An arginine on a loop, close to a helix bearing two exposed isoleucines, marks this site on a DUF4325 domain-containing protein from Clostridium. An 87-residue minibinder met it with its second and third helices. All structures and binding effects here were computed, and none was measured.

Target sequence: MKIEKINVLCKYSINIEKNKFIIKGDGLFSKEDAEDYIKIFQNAIKTTDVKDLILIIDNGQFRMSFPDTKSFYENVCNAYINAEFKEKYIIMPENDIAKIQIRKNADRIFDYIKVISDINVIE

Starting binder, the first working design: GLTPEEQKEALTEEVATIVASISDKPAVENDAETVVEQIQEGASEELVDKLLEEIVEEVAAPEKKGQIPPVLEKLKAIARKIIKQNQ

Computed backbone of the complex, before any changes:
Amino acid sequence: MKIEKINVLCKYSINIEKNKFIIKGDGLFSKEDAEDYIKIFQNAIKTTDVKDLILIIDNGQFRMSFPDTKSFYENVCNAYINAEFKEKYIIMPENDIAKIQIRKNADRIFDYIKVISDINVIE
Amino acid sequence: GLTPEEQKEALTEEVATIVASISDKPAVENDAETVVEQIQEGASEELVDKLLEEIVEEVAAPEKKGQIPPVLEKLKAIARKIIKQNQ
Repeated sequence: MKIEKINVLCKYSINIEKNKFIIKGDGLFSKEDAEDYIKIFQNAIKTTDVKDLILIIDNGQFRMSFPDTKSFYENVCNAYINAEFKEKYIIMPENDIAKIQIRKNADRIFDYIKVISDINVIE
Repeated sequence: GLTPEEQKEALTEEVATIVASISDKPAVENDAETVVEQIQEGASEELVDKLLEEIVEEVAAPEKKGQIPPVLEKLKAIARKIIKQNQ
């Protein structure tokens, strides 16, 4: 499976390769982009047998451009935690503001999902 | 006076407005709010400067990149004033 969307200031993709379910958000997400991203992810896990797949959340180039992001972070955190993947990993953004926002608004994710430096660590 | 939350909202709007003057992208009010919150929580001037640089350099329109230095100077001056007031 491969889903890819390219918007004005961002792009995102879901790509299943071998045993990996790779979701990548890159660029500057509006509120609409973020809401669309959650819907696409939720639909993908409904239509895919994910129990034997490794979730890799690649936020390396991820940014958000809208206010009041706390509910978005809570919703996506719950979606990632509740999805029945075999294992789950997250790549943190390079941007310091994005790191601060994730740690402030989605701190709970680190109890369930392991931080990695890049996808090649899992190979 | 203003409550800490009212001060945060006012300062966030001021920072975001200044950033918007050189941006061709959506205002990054969430990023401005994050920086103001860091200042209120006692972040160092060095960290605050780095965060402001990251916002401005990311969103500046290509044709307005020459305005980055004076805009950054203005933002850093605002940040210094607030940091000093909180000490």

## Variant 1

The predicted binding call for Asn30 to Leu, Asp31 to Lys and Thr34 to Val was a large loss. No reliable pose emerged. On the binder's second helix, Asn30 had rested against target Phe66, Asp31 had paired with target Arg63, and both Asp31 and Thr34 had hydrogen-bonded to target Gln101. Lysine probably repelled the arginine, and valine lacks threonine's hydroxyl.

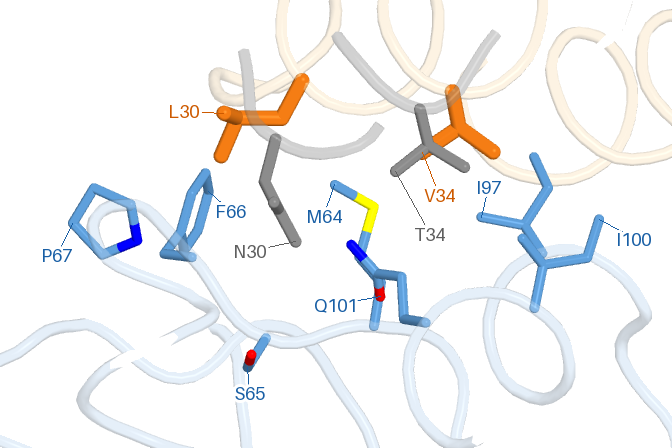
Asn30 to Leu and Thr34 to Val near target Phe66, Ile97 and Gln101, with old side chains gray, new ones orange and target residues blue. These views use one predicted model apiece and draw its polar contacts as dashes; only those that persist from model to model count as bonds in the text.

## Variant 2

With Asp31 to Glu, Gln38 to Val and Leu51 to Trp, predicted association was strongly disfavored relative to the working design. The pose became uncertain. Binder Gln38 had touched target Ile100, while Leu51, on the third helix, had nestled against target Asp96, Ile97 and Ile100. Tryptophan may have crowded that patch.

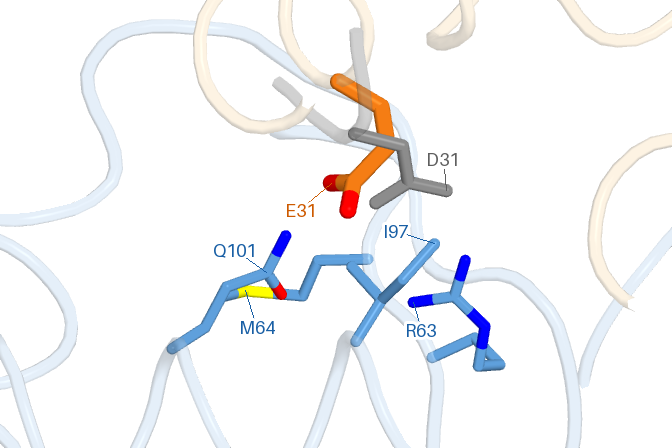
Asp31 to Glu, overlaid on the earlier pose, beside target Arg63 and Gln101.

## Variant 3

The variant combining Pro26 to Gln, Leu51 to Ala and Glu54 to Phe was predicted to bind far worse. It could not be placed reliably. Binder Pro26 had contacted target Leu9, and Glu54 had hydrogen-bonded to target Asn95 and the Asp96 backbone. Phenylalanine cannot accept those bonds, and alanine would cover less of the target's isoleucines.

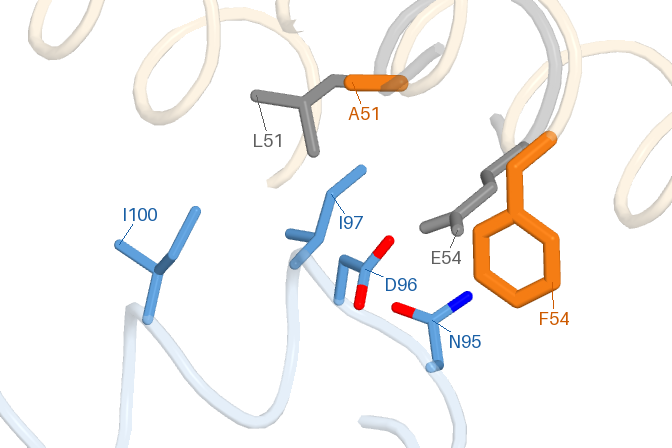
Glu54 to Phe and Leu51 to Ala, overlaid on the earlier pose, near target Asn95, Asp96, Ile97 and Ile100.

## Variant 4

Glu29 to Met, Lys50 to Asp and Glu58 to Asp brought a large predicted loss. No dependable pose remained. Binder Glu29 had only grazed target Pro67, but Lys50 and Glu58 had formed salt bridges with target Asp96 and Arg63, respectively. Asp50 probably introduced repulsion, and the shorter Asp58 may have lost reach.

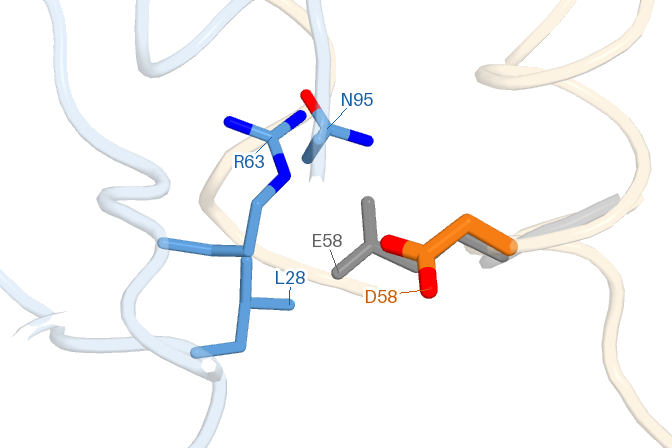
Glu58 to Asp, overlaid on the earlier pose, near target Leu28 and Arg63.

## Variant 5

For the binder carrying Thr17 to Ser and Val59 to Ala, modelled association was on par with the working design. Neither position had a lasting target contact before or after. Binder Lys25 lost its contact with target Leu9 at no evident cost. The working design was retained.

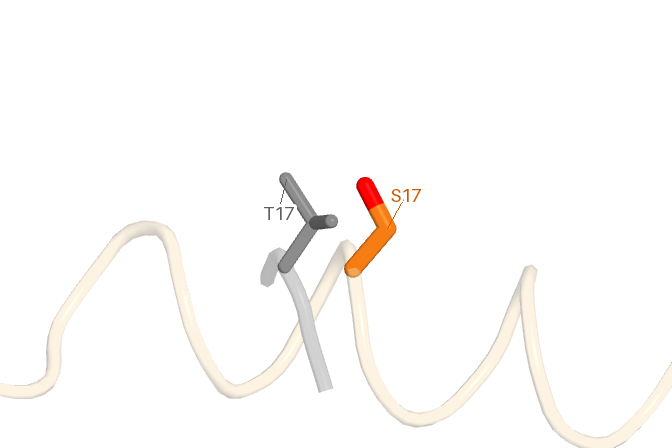
Thr17 to Ser, with no target residue close enough to draw.

## Variant 6

With Asp31 to Ala, Lys50 to Ala and Leu51 to Thr, the binder was expected to bind far worse. Its placement was unreliable. The alanines removed the charges that had paired with target Arg63 and Asp96, while threonine offered the target's isoleucines a smaller, more polar partner. Any of these could have contributed.

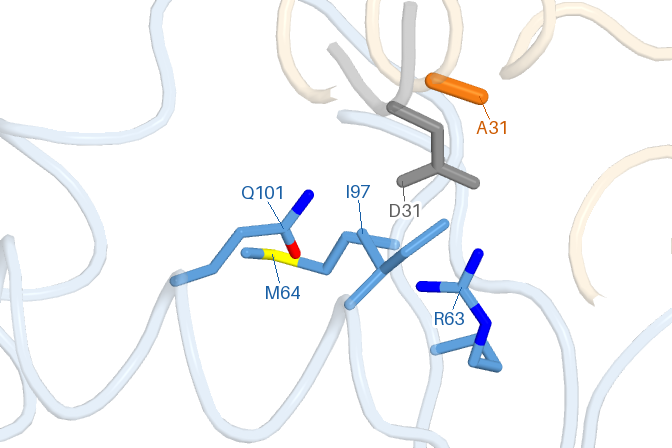
Asp31 to Ala, overlaid on the earlier pose, near target Arg63, Ile97 and Gln101.

## Variant 7

The computed call for Asp31 to Lys with Leu51 to Val was a large loss. Again no trustworthy pose formed. Lysine put a positive charge where aspartate had met target Arg63. Valine stayed hydrophobic, but may have been too short to span target Ile97 and Ile100.

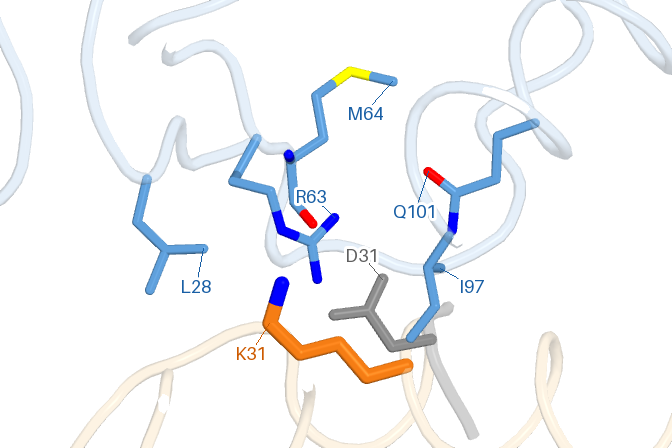
Asp31 to Lys, overlaid on the earlier pose, near target Arg63 and Gln101.

## Variant 8

For Asp24 to Leu, Glu58 to Phe and Val59 to Tyr, predicted association was favored over the working design. Binder Phe58 gave up the salt bridge to target Arg63 but lay against both that residue and target Leu28. An aromatic ring plausibly suits a leucine beside arginine's flat, charged end. Tyr59 brushed Leu28, and position 24 stayed out of contact.

Binder Glu54 exchanged its hydrogen bond to target Asn95 for one to the Ile97 backbone, while binder Lys25 and Asn30 loosened from target Leu9 and Phe66. No substitution could be credited alone, and all three entered the working design.

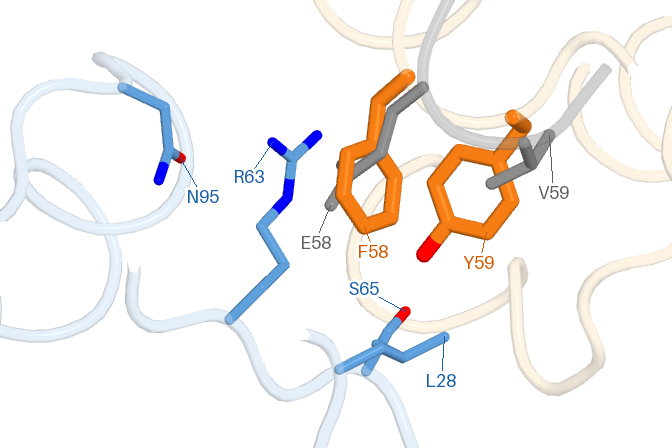
Glu58 to Phe and Val59 to Tyr near target Leu28, Arg63 and Ser65.

## Variant 9

The variant with Leu24 to Asp and Lys25 to Ile was predicted to bind no differently. Binder Ile25 settled against target Leu9, whereas lysine had skimmed target Leu28. Position 24 remained out of contact, and its harmless reversion suggested that positions 58 and 59 explained the preceding gain. Neither substitution was kept.

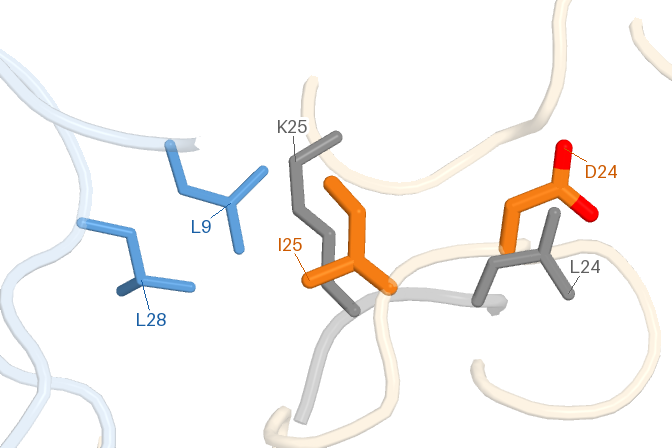
Lys25 to Ile and Leu24 to Asp near target Leu9 and Leu28.

## Variant 10

Leu51 to Gln, Phe58 to Gln and Lys81 to Glu gave a large predicted loss. The complex had no dependable pose. Polar amides probably served poorly where binder Leu51 had covered the target's isoleucines and Phe58 had covered target Leu28. Binder Lys81, on the fourth helix, had made no regular contact.

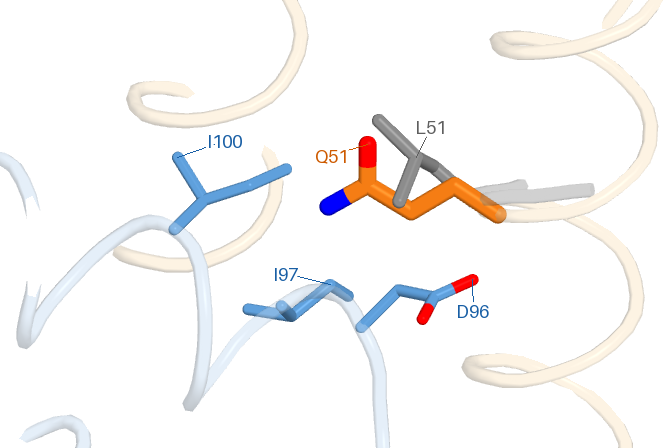
Leu51 to Gln, overlaid on the earlier pose, near target Asp96, Ile97 and Ile100.

## Variant 11

With Glu9 to Asn, Gln38 to Met and Val56 to Ala, modelled association was strongly disfavored. The pose was uncertain, and the old contacts did not explain why. Only binder Gln38 had consistently touched the target, at Ile100, which methionine might also suit. Trimming Val56 may have weakened the binder's own fold.

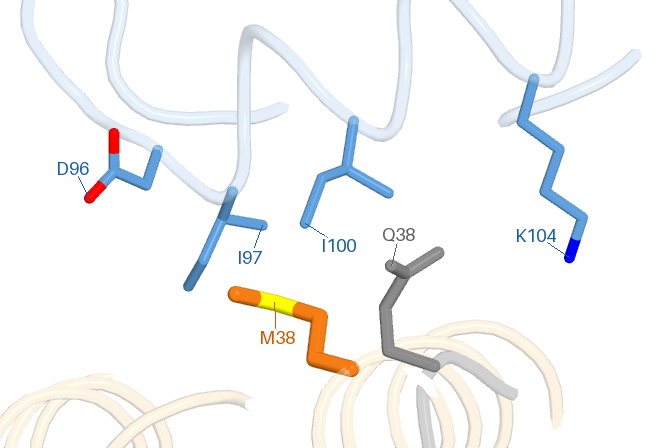
Gln38 to Met near target Ile100 and Lys104.

## Variant 12

The variant carrying Asn30 to Leu and Ile55 to Met was expected to bind about as well as the working design. Binder Leu30 firmed up asparagine's glancing contacts with target Met64, Thr69 and Gln101. Met55 touched target Ile97 as isoleucine had, while binder Glu54 lost its bond to that residue's backbone. Both positions appeared tolerant, but neither substitution was kept.

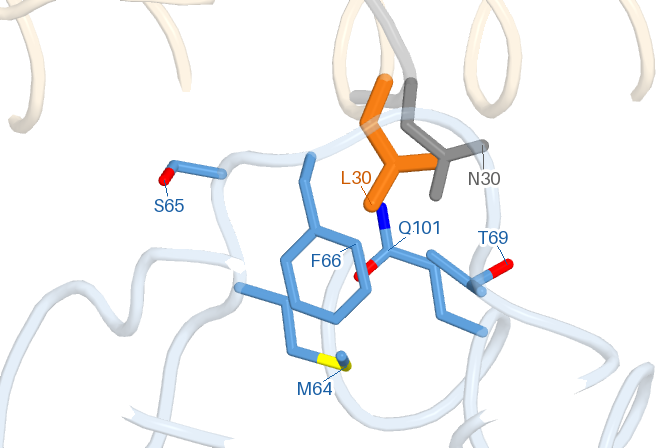
Asn30 to Leu near target Met64, Thr69 and Gln101.

## Variant 13

The predicted call for Glu37 to Asp, Leu51 to Lys and Glu54 to Ala was a large loss. No convincing pose appeared. The first shortened the binder's partner for target Lys104, and the second put charge against the target's isoleucines. Alanine removed the carboxylate that had bonded to the backbone of target Asp96 and Ile97.

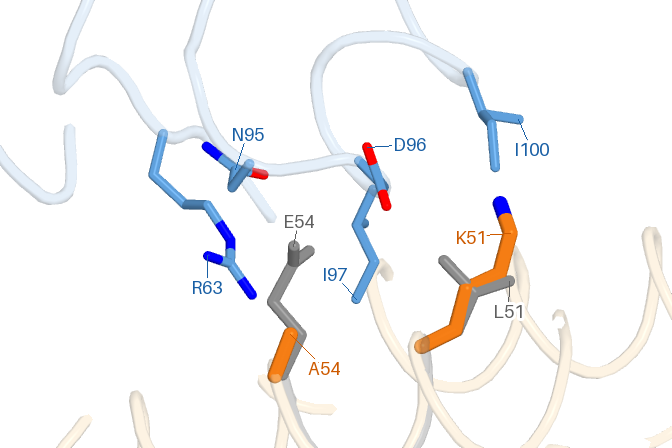
Leu51 to Lys and Glu54 to Ala, overlaid on the earlier pose, near target Asp96, Ile97 and Ile100.

## Variant 14

For Asp31 to Glu, Glu37 to Asp and Tyr59 to Trp, computed association was much less favorable. The salt bridges to target Arg63 and Lys104 survived, and binder Trp59 sat more firmly on target Leu28 and reached Ser65. Binder Glu54 gained a bond involving Arg63, but Pro26 left target Leu9, and Glu31 lacked aspartate's hydrogen bond to target Gln101. Length may matter at position 31, although these contacts hardly explained so large a drop.

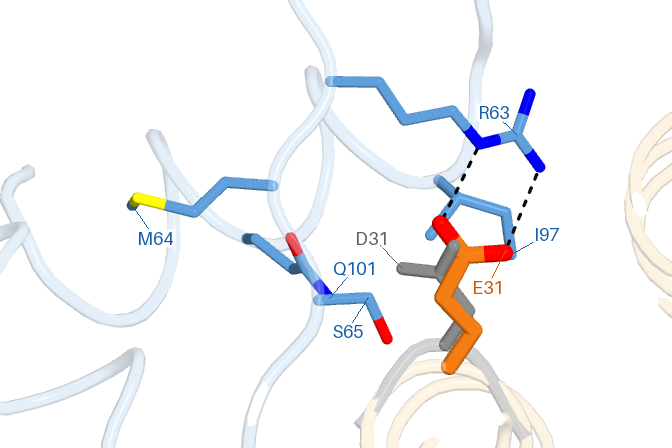
Asp31 to Glu near target Arg63, Ile97 and Gln101.

## Variant 15

With Gln38 to His and Glu54 to Phe, the binder was predicted to bind far worse. It had no reliable placement. Histidine put a rigid ring where glutamine had met target Ile100. Binder Glu54 had bonded to the backbone at the start of a target helix, where exposed amides welcome a carboxylate. Losing that probably outweighed any relief of repulsion from target Asp96.

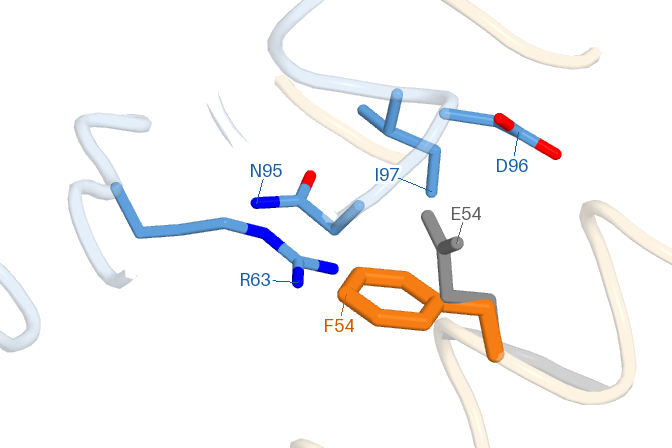
Glu54 to Phe, overlaid on the earlier pose, near target Asn95, Asp96 and Ile97.

## Variant 16

Ala20 to Pro with Lys25 to Val gave a predicted gain. Neither new side chain held a target contact, though Lys25 had brushed target Leu28. Binder Pro26 moved from target Leu9 to Pro67, Ala27 met target Phe66, and Asn30 bonded to the target's Ser65 backbone, while Thr34 packed less against Gln101. Proline in the preceding loop, with valine nearby, may have reseated the second helix. Both were kept.

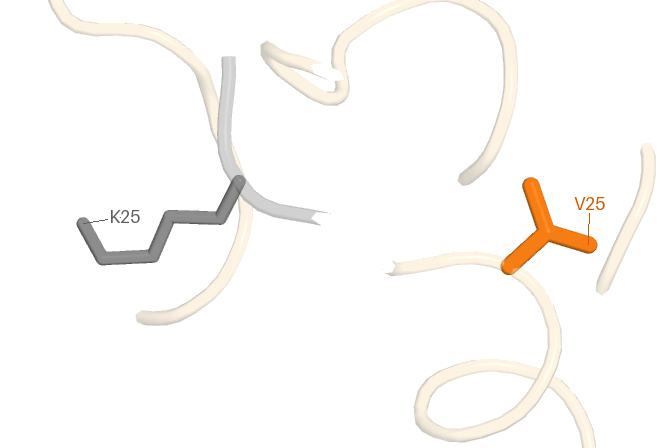
Lys25 to Val, with the old binder overlaid on the new pose and no target residue close enough to draw.

## The final design

Variant 16 was the best overall, with a confidently modelled interface and far better predicted binding than the start. It carried Ala20 to Pro, Asp24 to Leu, Lys25 to Val, Glu58 to Phe and Val59 to Tyr.

Final binder: GLTPEEQKEALTEEVATIVPSISLVPAVENDAETVVEQIQEGASEELVDKLLEEIVEFYAAPEKKGQIPPVLEKLKAIARKIIKQNQ

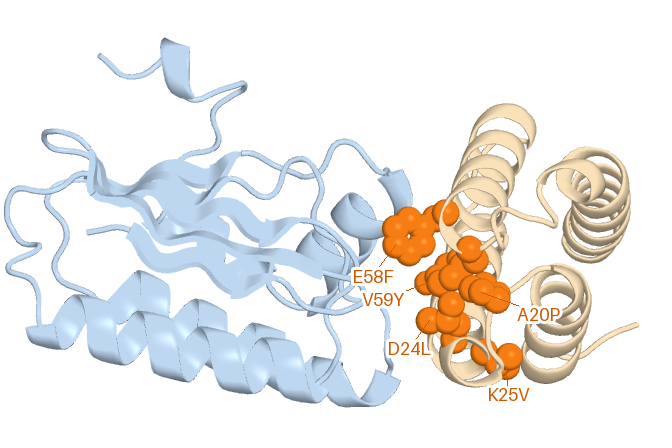
The final complex, with the target pale blue, the binder pale orange and side chains that differ from the start as orange spheres.

The predictions favored a hydrophobic center, with binder Leu51 on target Ile97 and Ile100, flanked by Ile55 (or methionine) and Gln38. Aromatic Phe58 suited target Leu28 and Arg63. Around these, they favored the short acid Asp31 for target Arg63, Ser65 and Gln101, Thr34's hydroxyl for Gln101, and Glu54 for the Asp96 and Ile97 backbone. Binder Glu33, Glu37 and Lys50 complemented target Lys70, Lys104 and Asp96, respectively, while binder Pro26, Ala27 and Asn30 lay along target Ser65 to Pro67.

Every variant replacing binder Asp31, Gln38, Lys50, Leu51 or Glu54 fared far worse, though always with other substitutions present. The predictions therefore argued against reversing the paired charges, resizing Leu51 or making it polar, and removing Glu54's carboxylate, and they showed no clear reward for contact with target Leu9.